Substitutions in an antibody Fv against an addiction module HigA family antidote

The target is an addiction module HigA family antidote: MKKFKPEHPGKFLERELKRFQLPKKPTAENLQIARTTLYRIIDGELDVTVELALKLEAAFGYPADHWLSLQLEYDLWKARKSANVTGIRRMVPEQIQAEFAML

The starting Fv, numbered sequentially along each chain: VH: EVQLVQSGAEVKKPGESLNISCKASGYTFTFFYIAWVRQLPGKGLEWMGIILMSSGFKRYSPSFQGQVTISADKSISTAYLQWRSLKASDSAVYYCARVPPQYLAFDLWGRGTLVTVSS VL: QSVLTQPPSVSGAPGQRVTISCAGSSSNIGGINDVYWYQQLPGTAPKLLIYGNNNRPSGVPDRFSGSKSGTSASLAITGLQAEDEADYYCQSDDPRGPLIWVFGTGTKVTVL

A model of the two together, with the target as the first chain:
Amino acid sequence: MKKFKPEHPGKFLERELKRFQLPKKPTAENLQIARTTLYRIIDGELDVTVELALKLEAAFGYPADHWLSLQLEYDLWKARKSANVTGIRRMVPEQIQAEFAML
Amino acid sequence: EVQLVQSGAEVKKPGESLNISCKASGYTFTFFYIAWVRQLPGKGLEWMGIILMSSGFKRYSPSFQGQVTISADKSISTAYLQWRSLKASDSAVYYCARVPPQYLAFDLWGRGTLVTVSS
Amino acid sequence: QSVLTQPPSVSGAPGQRVTISCAGSSSNIGGINDVYWYQQLPGTAPKLLIYGNNNRPSGVPDRFSGSKSGTSASLAITGLQAEDEADYYCQSDDPRGPLIWVFGTGTKVTVL
């Protein structure tokens, strides 16, 4: 498994905008979001929600679960750096946990 | 071990159907794509199509649209490449490859499935 | 349909530098599309060497390097070794849309 920091989905979106030469203002208008919302997503300050993921699917052709997986991977990476699970005990048999440990 | 395990070599006749498989092992495949790549004897690599394992979203290369079917069964971590009616020109090695959404590189490859179609 | 053109073969002596070109068009490599490189040793599956034009995955020696300029990309192999004898393929995103790729024609590297 690679040890790279996952990028926020806004970074992926910014590369696609550049690749297809899509200006931010018309893009925000087509996505039916404020231009400032688009900037904040690109900067990693706002999450890609389920609703936005469906709009991005329609506009850019990557399925909604593509966008949500990028957000999930980023969120988990970020949360694991500071998460405190001290005192939470294992409540399921070991073999079931081994399957989830691969995440 | 992180790997893609492909089904074994196939010897078929023209007109027969075929379903070859690619099983993900050692990683959580749900949010990865699986791509299929053809290599004709003595020739280069050709991208055929891709499927996102979580939703079944798929896209075909224009050169292969209508010629094969790509599918997945996420309950067993397996992608499939299917022909309804094989042609002699389908004789090739078929690779599956993992494609992470983060980088869209084909970063893990199966060993290939040799398909031979002859009369 | 889309084609990335590579020389059919290149050769070099051990320790030398060889380069493999990947000629595209303004609609693929000439844009901001990423270029990828794969090594295929005889009788084996391809292996990722370079992604995102010039990034090496973990485990790929630093004697392999990628670059992109204009409508062309290049893979350089310095300090050529016998085990570098293989087929090499470039790949680019296709500008016709998301999740479309094209492979190059392939280059056989021969170590003298």

All structures and binding effects here are predicted, not measured, and could be mistaken.

The variant with leucine in place of heavy Pro101 and asparagine in place of light Pro95 is predicted to bind more strongly than the starting Fv. In CDR-H3, proline touches only target His66, while leucine also reaches Leu70, plausibly adding hydrophobic contact. Light residue 95 only grazes target Arg19 and Phe20 either way. The credit cannot be divided, and both substitutions enter the template.

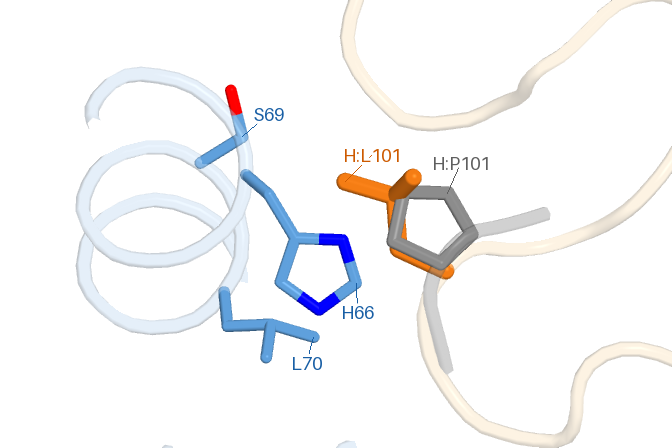
Leucine in place of heavy Pro101 near target His66, Ser69 and Leu70, with the old side chain gray, the new orange and the target blue. Each close-up shows one of several predicted models, with close polar atoms joined by dashes; the description keeps to bonds found in a majority of the models.

With arginine in place of heavy Phe31 and histidine in place of heavy Ser55, the target is predicted to be engaged far worse than by the template. Arginine forms a salt bridge with target Glu73 but gives up phenylalanine's packing on Ser69 and Leu72. Histidine rests against target Asp65 without serine's two hydrogen bonds, a loss the salt bridge may not repay.

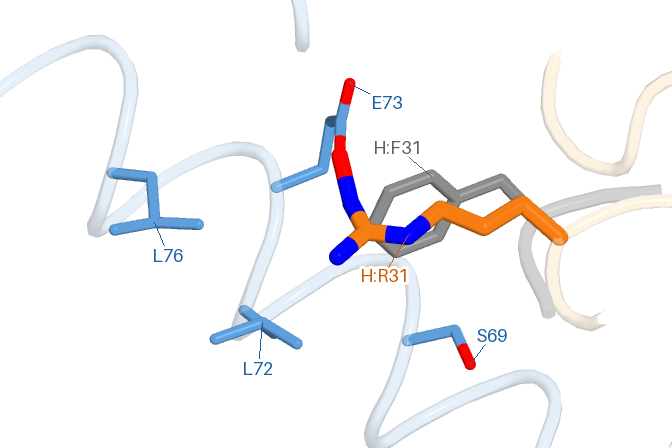
Arginine in place of heavy Phe31, with target Ser69, Leu72, Glu73 and Leu76.

Predicted binding with tyrosine in place of heavy Leu101 is far worse than the template's. The ring keeps target His66 and Leu70 and adds Ser69, but heavy Thr30 and Ser55 lose their hydrogen bonds to target Ser69 and Asp65. Its bulk may push the neighboring loops out of position.

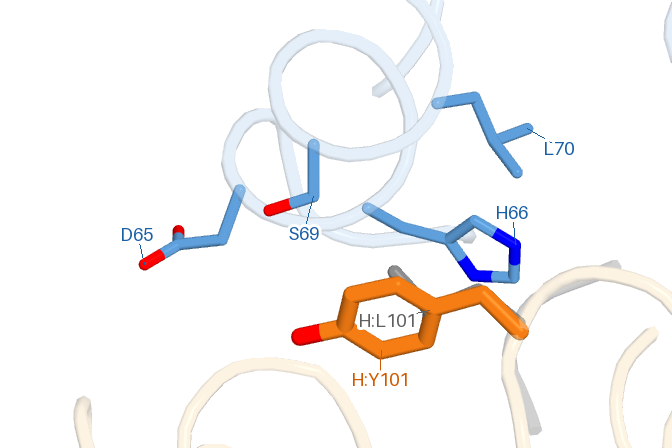
Tyrosine in place of heavy Leu101, with target Asp65, His66, Ser69 and Leu70.

A variant with phenylalanine in place of heavy Tyr33, lysine in place of heavy Leu101, and leucine in place of both heavy Tyr103 and light Ile32 is expected to bind far less strongly. No reliable complex emerges, so the new contacts are unknown. The original residues touch target His66, Leu70, Phe4 and Lys18, and a charge beside Leu70 is one possible problem.

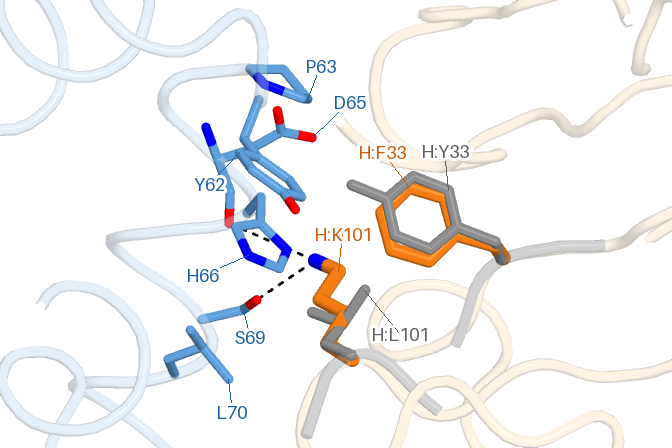
Lysine in place of heavy Leu101 and phenylalanine in place of heavy Tyr33, around target His66 and Leu70.

With phenylalanine in place of light Leu99, the target is expected to be engaged about as well as by the template. Both side chains lie against target Tyr62, suggesting that this CDR-L3 position accepts either hydrophobic shape. The template keeps leucine.

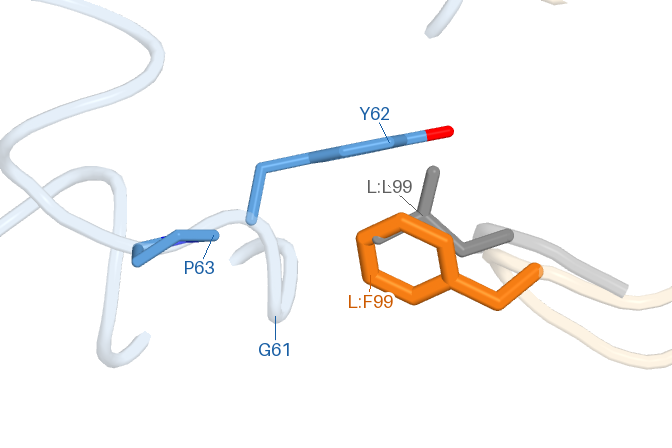
Phenylalanine in place of light Leu99, with target Gly61, Tyr62 and Pro63.

Computed binding with lysine in place of heavy Asp107 is worse than the template's. Neither residue holds a steady target contact, although heavy Thr30 loses its hydrogen bond to target Ser69. The charge reversal might unsettle the base of CDR-H3, but the contacts offer little explanation.

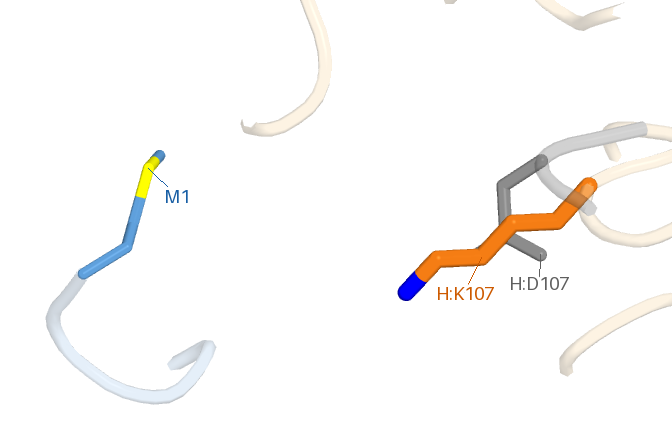
Lysine in place of heavy Asp107, with target Met1.

The variant with phenylalanine in place of both heavy Arg59 and Leu101, glycine in place of light Asn33 and threonine in place of light Ser58 is predicted to bind far less strongly. Heavy Phe101 trades target Leu70 for Ser69, and the other three lose their respective contacts with target Gly61 (already faint), Arg19 and Met1. As with tyrosine at heavy 101, hydrogen bonds to target Asp65 disappear, though here the blame cannot be isolated.

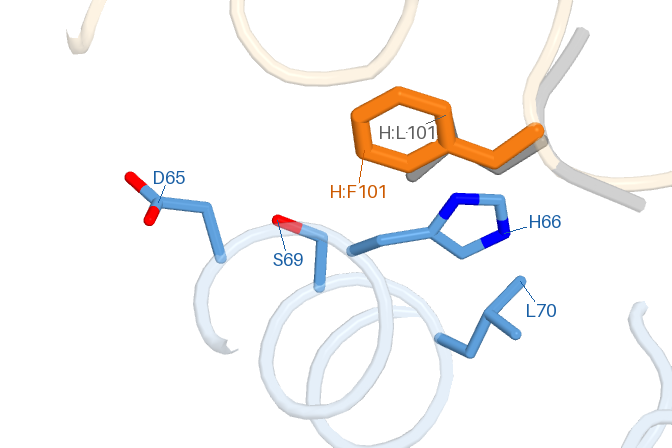
Phenylalanine in place of heavy Leu101, with target Asp65, His66, Ser69 and Leu70.

With phenylalanine in place of heavy Tyr33 and glycine in place of heavy Leu52, predicted engagement is far worse than the template's. The model finds no convincing way to dock this variant. Phenylalanine lacks the hydroxyl that bonds to target His66, and glycine has no side chain to rest on Asp65, so two adjacent supports are presumably gone.

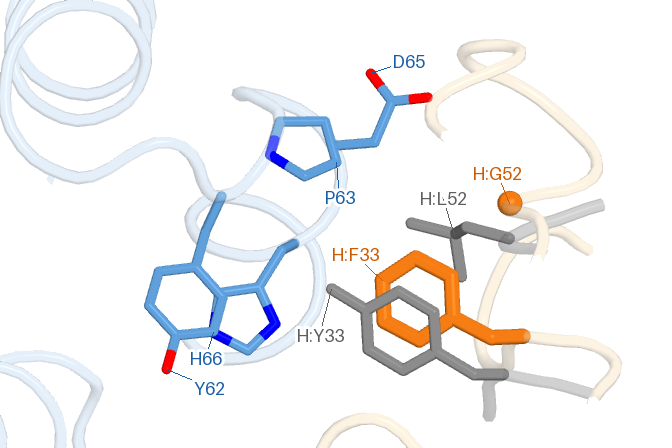
Phenylalanine in place of heavy Tyr33 and glycine in place of heavy Leu52, near target Asp65 and His66.

Modelled binding with tyrosine in place of heavy Phe31 and glutamate in place of light Asn95 is worse than the template's. Tyrosine keeps target Ser69 and Leu72 but loses Glu73, while glutamate loses the faint contact with Arg19 and Phe20. Putting a negative charge near that arginine yields no salt bridge.

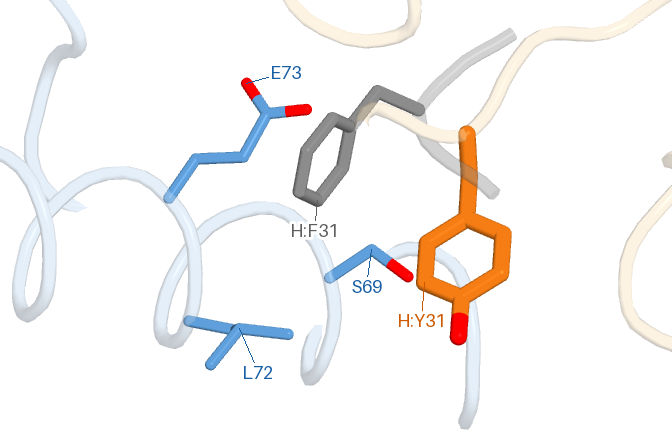
Tyrosine in place of heavy Phe31, with target Ser69, Leu72 and Glu73.

The variant with asparagine in place of heavy Asp107 and tyrosine in place of light Asn33 is predicted to bind less strongly. Tyrosine still packs on target Arg19, but its hydrogen bond goes to that residue's backbone. Heavy 107 remains out of contact. The light chain actually gains hydrogen bonds to Arg19, so the contacts do not explain the decline.

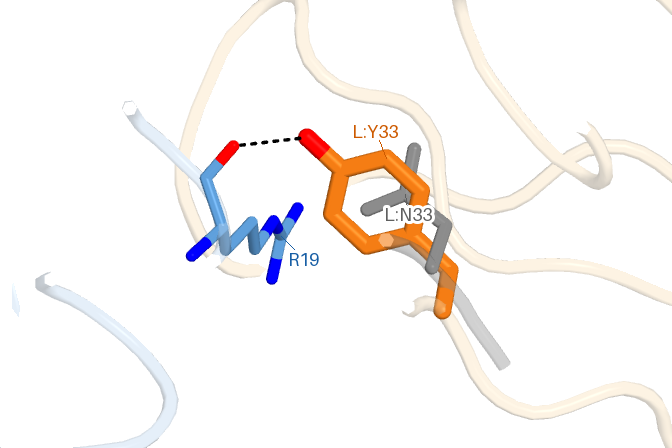
Tyrosine in place of light Asn33, with target Arg19.

With aspartate in place of heavy Pro100, the target is predicted to be engaged better than by the template. Proline has no steady contact, whereas aspartate packs on target Phe4. Nearby, heavy Leu101 gains a backbone hydrogen bond to target His66, and heavy Gln102 bonds to the backbone of target Lys5 while letting go of Phe4 and Glu73. Removing proline's constraint may help CDR-H3 settle. Asp100 joins the template.

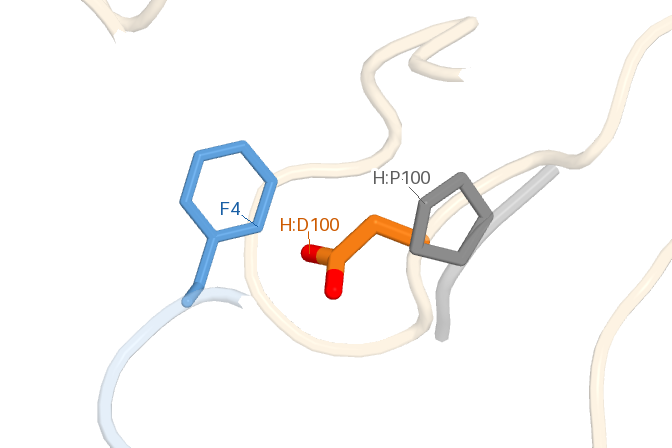
Aspartate in place of heavy Pro100, with target Phe4.

Expected binding with glutamine in place of heavy Phe31, leucine in place of heavy Phe57, phenylalanine in place of heavy Asp100 and glutamine in place of light Asp93 is far worse than the template's. The heavy positions keep target Ser69, Pro63 and Phe4 respectively, and light Gln93 packs more closely on Arg19. The damage may lie in CDR-H2, where Leu52 leaves target Asp65 and His66, and Ser55 loses a hydrogen bond to Asp65.

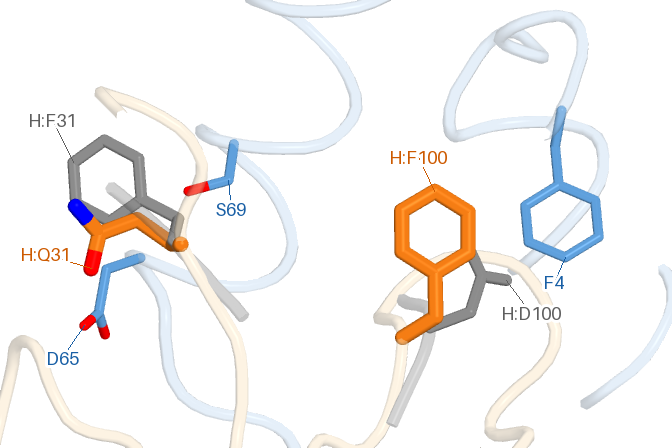
Glutamine in place of heavy Phe31 and phenylalanine in place of heavy Asp100, with target Phe4, Asp65 and Ser69.

The variant with tyrosine in place of heavy Phe29, tryptophan in place of both heavy Leu101 and light Tyr51, and glutamate in place of light Leu99 is predicted to bind far less strongly. There is no trustworthy pose to inspect. Crowding at target His66 and Leu70 would fit the other rings tried at heavy 101, and glutamate removes a hydrophobic partner for target Tyr62.

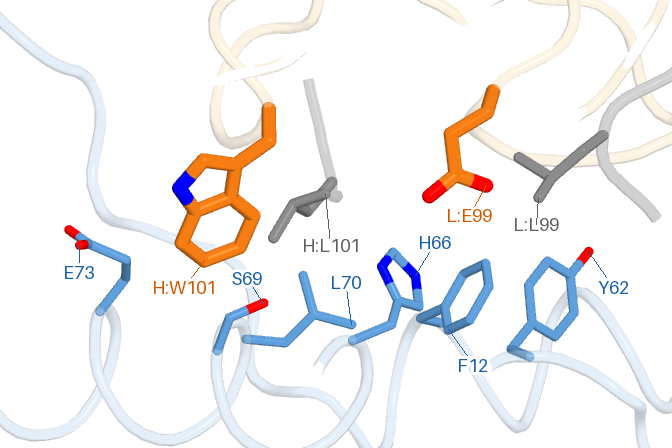
Tryptophan in place of heavy Leu101 and glutamate in place of light Leu99, around target Tyr62, His66 and Leu70.

With isoleucine in place of heavy Leu52, computed engagement is worse than the template's. Leucine spans target Pro63, Asp65 and His66, while isoleucine reaches only Asp65. The two are the same size, so branching closer to the backbone seems to fit this surface poorly.

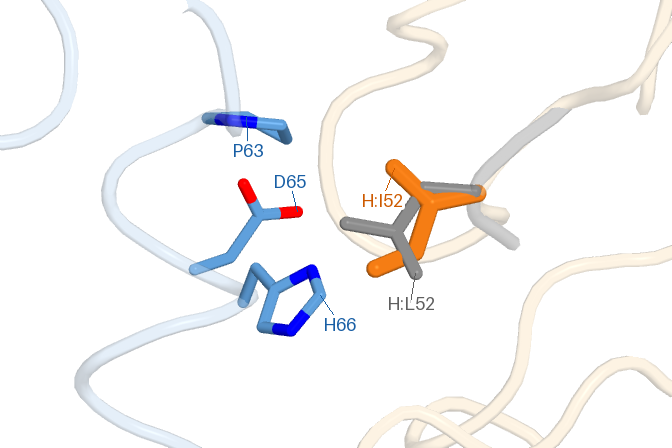
Isoleucine in place of heavy Leu52, with target Pro63, Asp65 and His66.

Predicted binding with histidine in place of heavy Tyr33 is far worse than the template's. Histidine retains a hydrogen bond to target His66 but not the packing, and heavy Leu101 loses its backbone bond to that residue. The hydrogen bond alone appears insufficient without tyrosine's larger ring.

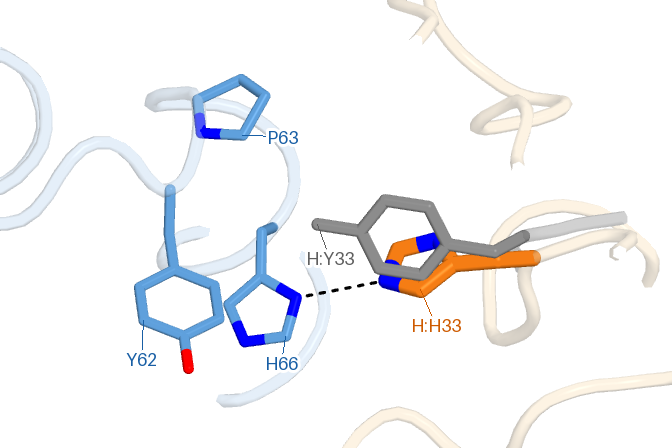
Histidine in place of heavy Tyr33, with target Tyr62, Pro63 and His66.

The variant with leucine in place of heavy Asp100 and methionine in place of light Tyr51 is expected to bind less strongly. Both original residues touch target Phe4, but of the replacements only methionine does, and heavy Tyr103 loses a hydrogen bond to target Glu7. Hydrophobicity alone does not seem to satisfy this site.

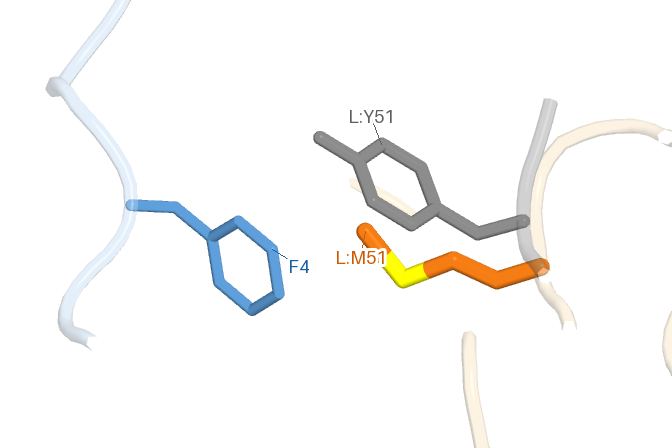
Methionine in place of light Tyr51, with target Phe4.

With threonine in place of heavy Phe31 and, on the light chain, tryptophan in place of Tyr51, isoleucine in place of Pro57 and leucine in place of Asp93, the target is predicted to be engaged better than by the template. Tryptophan keeps the contact with target Phe4, isoleucine switches from Met1 to Phe4, and leucine packs on Arg19, which aspartate only brushed. Threonine merely skims target Asp65 and Ser69, but neighboring heavy Thr30 gains a hydrogen bond to target Glu73. Better burial of Phe4 may help, though no substitution can claim the gain alone. All four are kept.

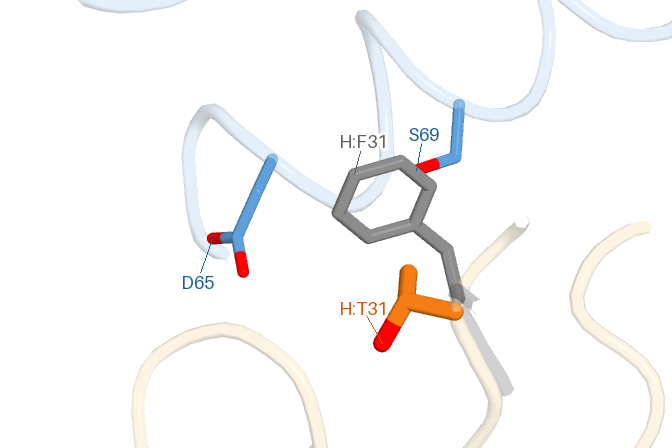
Threonine in place of heavy Phe31, with target Asp65 and Ser69.

The best design carries heavy Thr31, Asp100 and Leu101 with light Trp51, Ile57, Leu93 and Asn95. Its modelled interface is confident, and it is predicted to bind far better than the starting Fv: VH: EVQLVQSGAEVKKPGESLNISCKASGYTFTTFYIAWVRQLPGKGLEWMGIILMSSGFKRYSPSFQGQVTISADKSISTAYLQWRSLKASDSAVYYCARVDLQYLAFDLWGRGTLVTVSS VL: QSVLTQPPSVSGAPGQRVTISCAGSSSNIGGINDVYWYQQLPGTAPKLLIWGNNNRISGVPDRFSGSKSGTSASLAITGLQAEDEADYYCQSLDNRGPLIWVFGTGTKVTVL

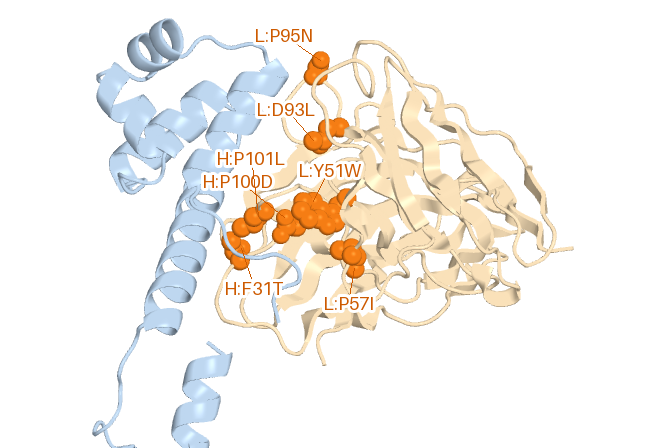
The final complex, with the target pale blue, the binder pale orange and side chains that differ from the start as orange spheres.

The predictions favor a close fit along the target's Pro63 to Leu70 stretch. That means tyrosine at heavy 33 to both pack on and hydrogen bond to His66, leucine at heavy 52 and 101, and small hydroxyl side chains at heavy 54 and 55 for Asp65. Target Phe4 is enclosed by heavy Asp100, Tyr103 and Asp107 with light Trp51 and Ile57, while heavy Gln102 bonds to the nearby target backbone. Target Tyr62 suits leucine or phenylalanine at light 99, and target Arg19 takes a hydrogen bond from light Asn33 and packing from light Leu93.

The clearest things to avoid, by these predictions, are tyrosine at heavy 101, histidine at heavy 33, isoleucine at heavy 52 and lysine at heavy 107. Other rings at heavy 101, hydrophobic residues at heavy 100 and a bulkier residue at heavy 55 are also suspect, though they were tried only in combination.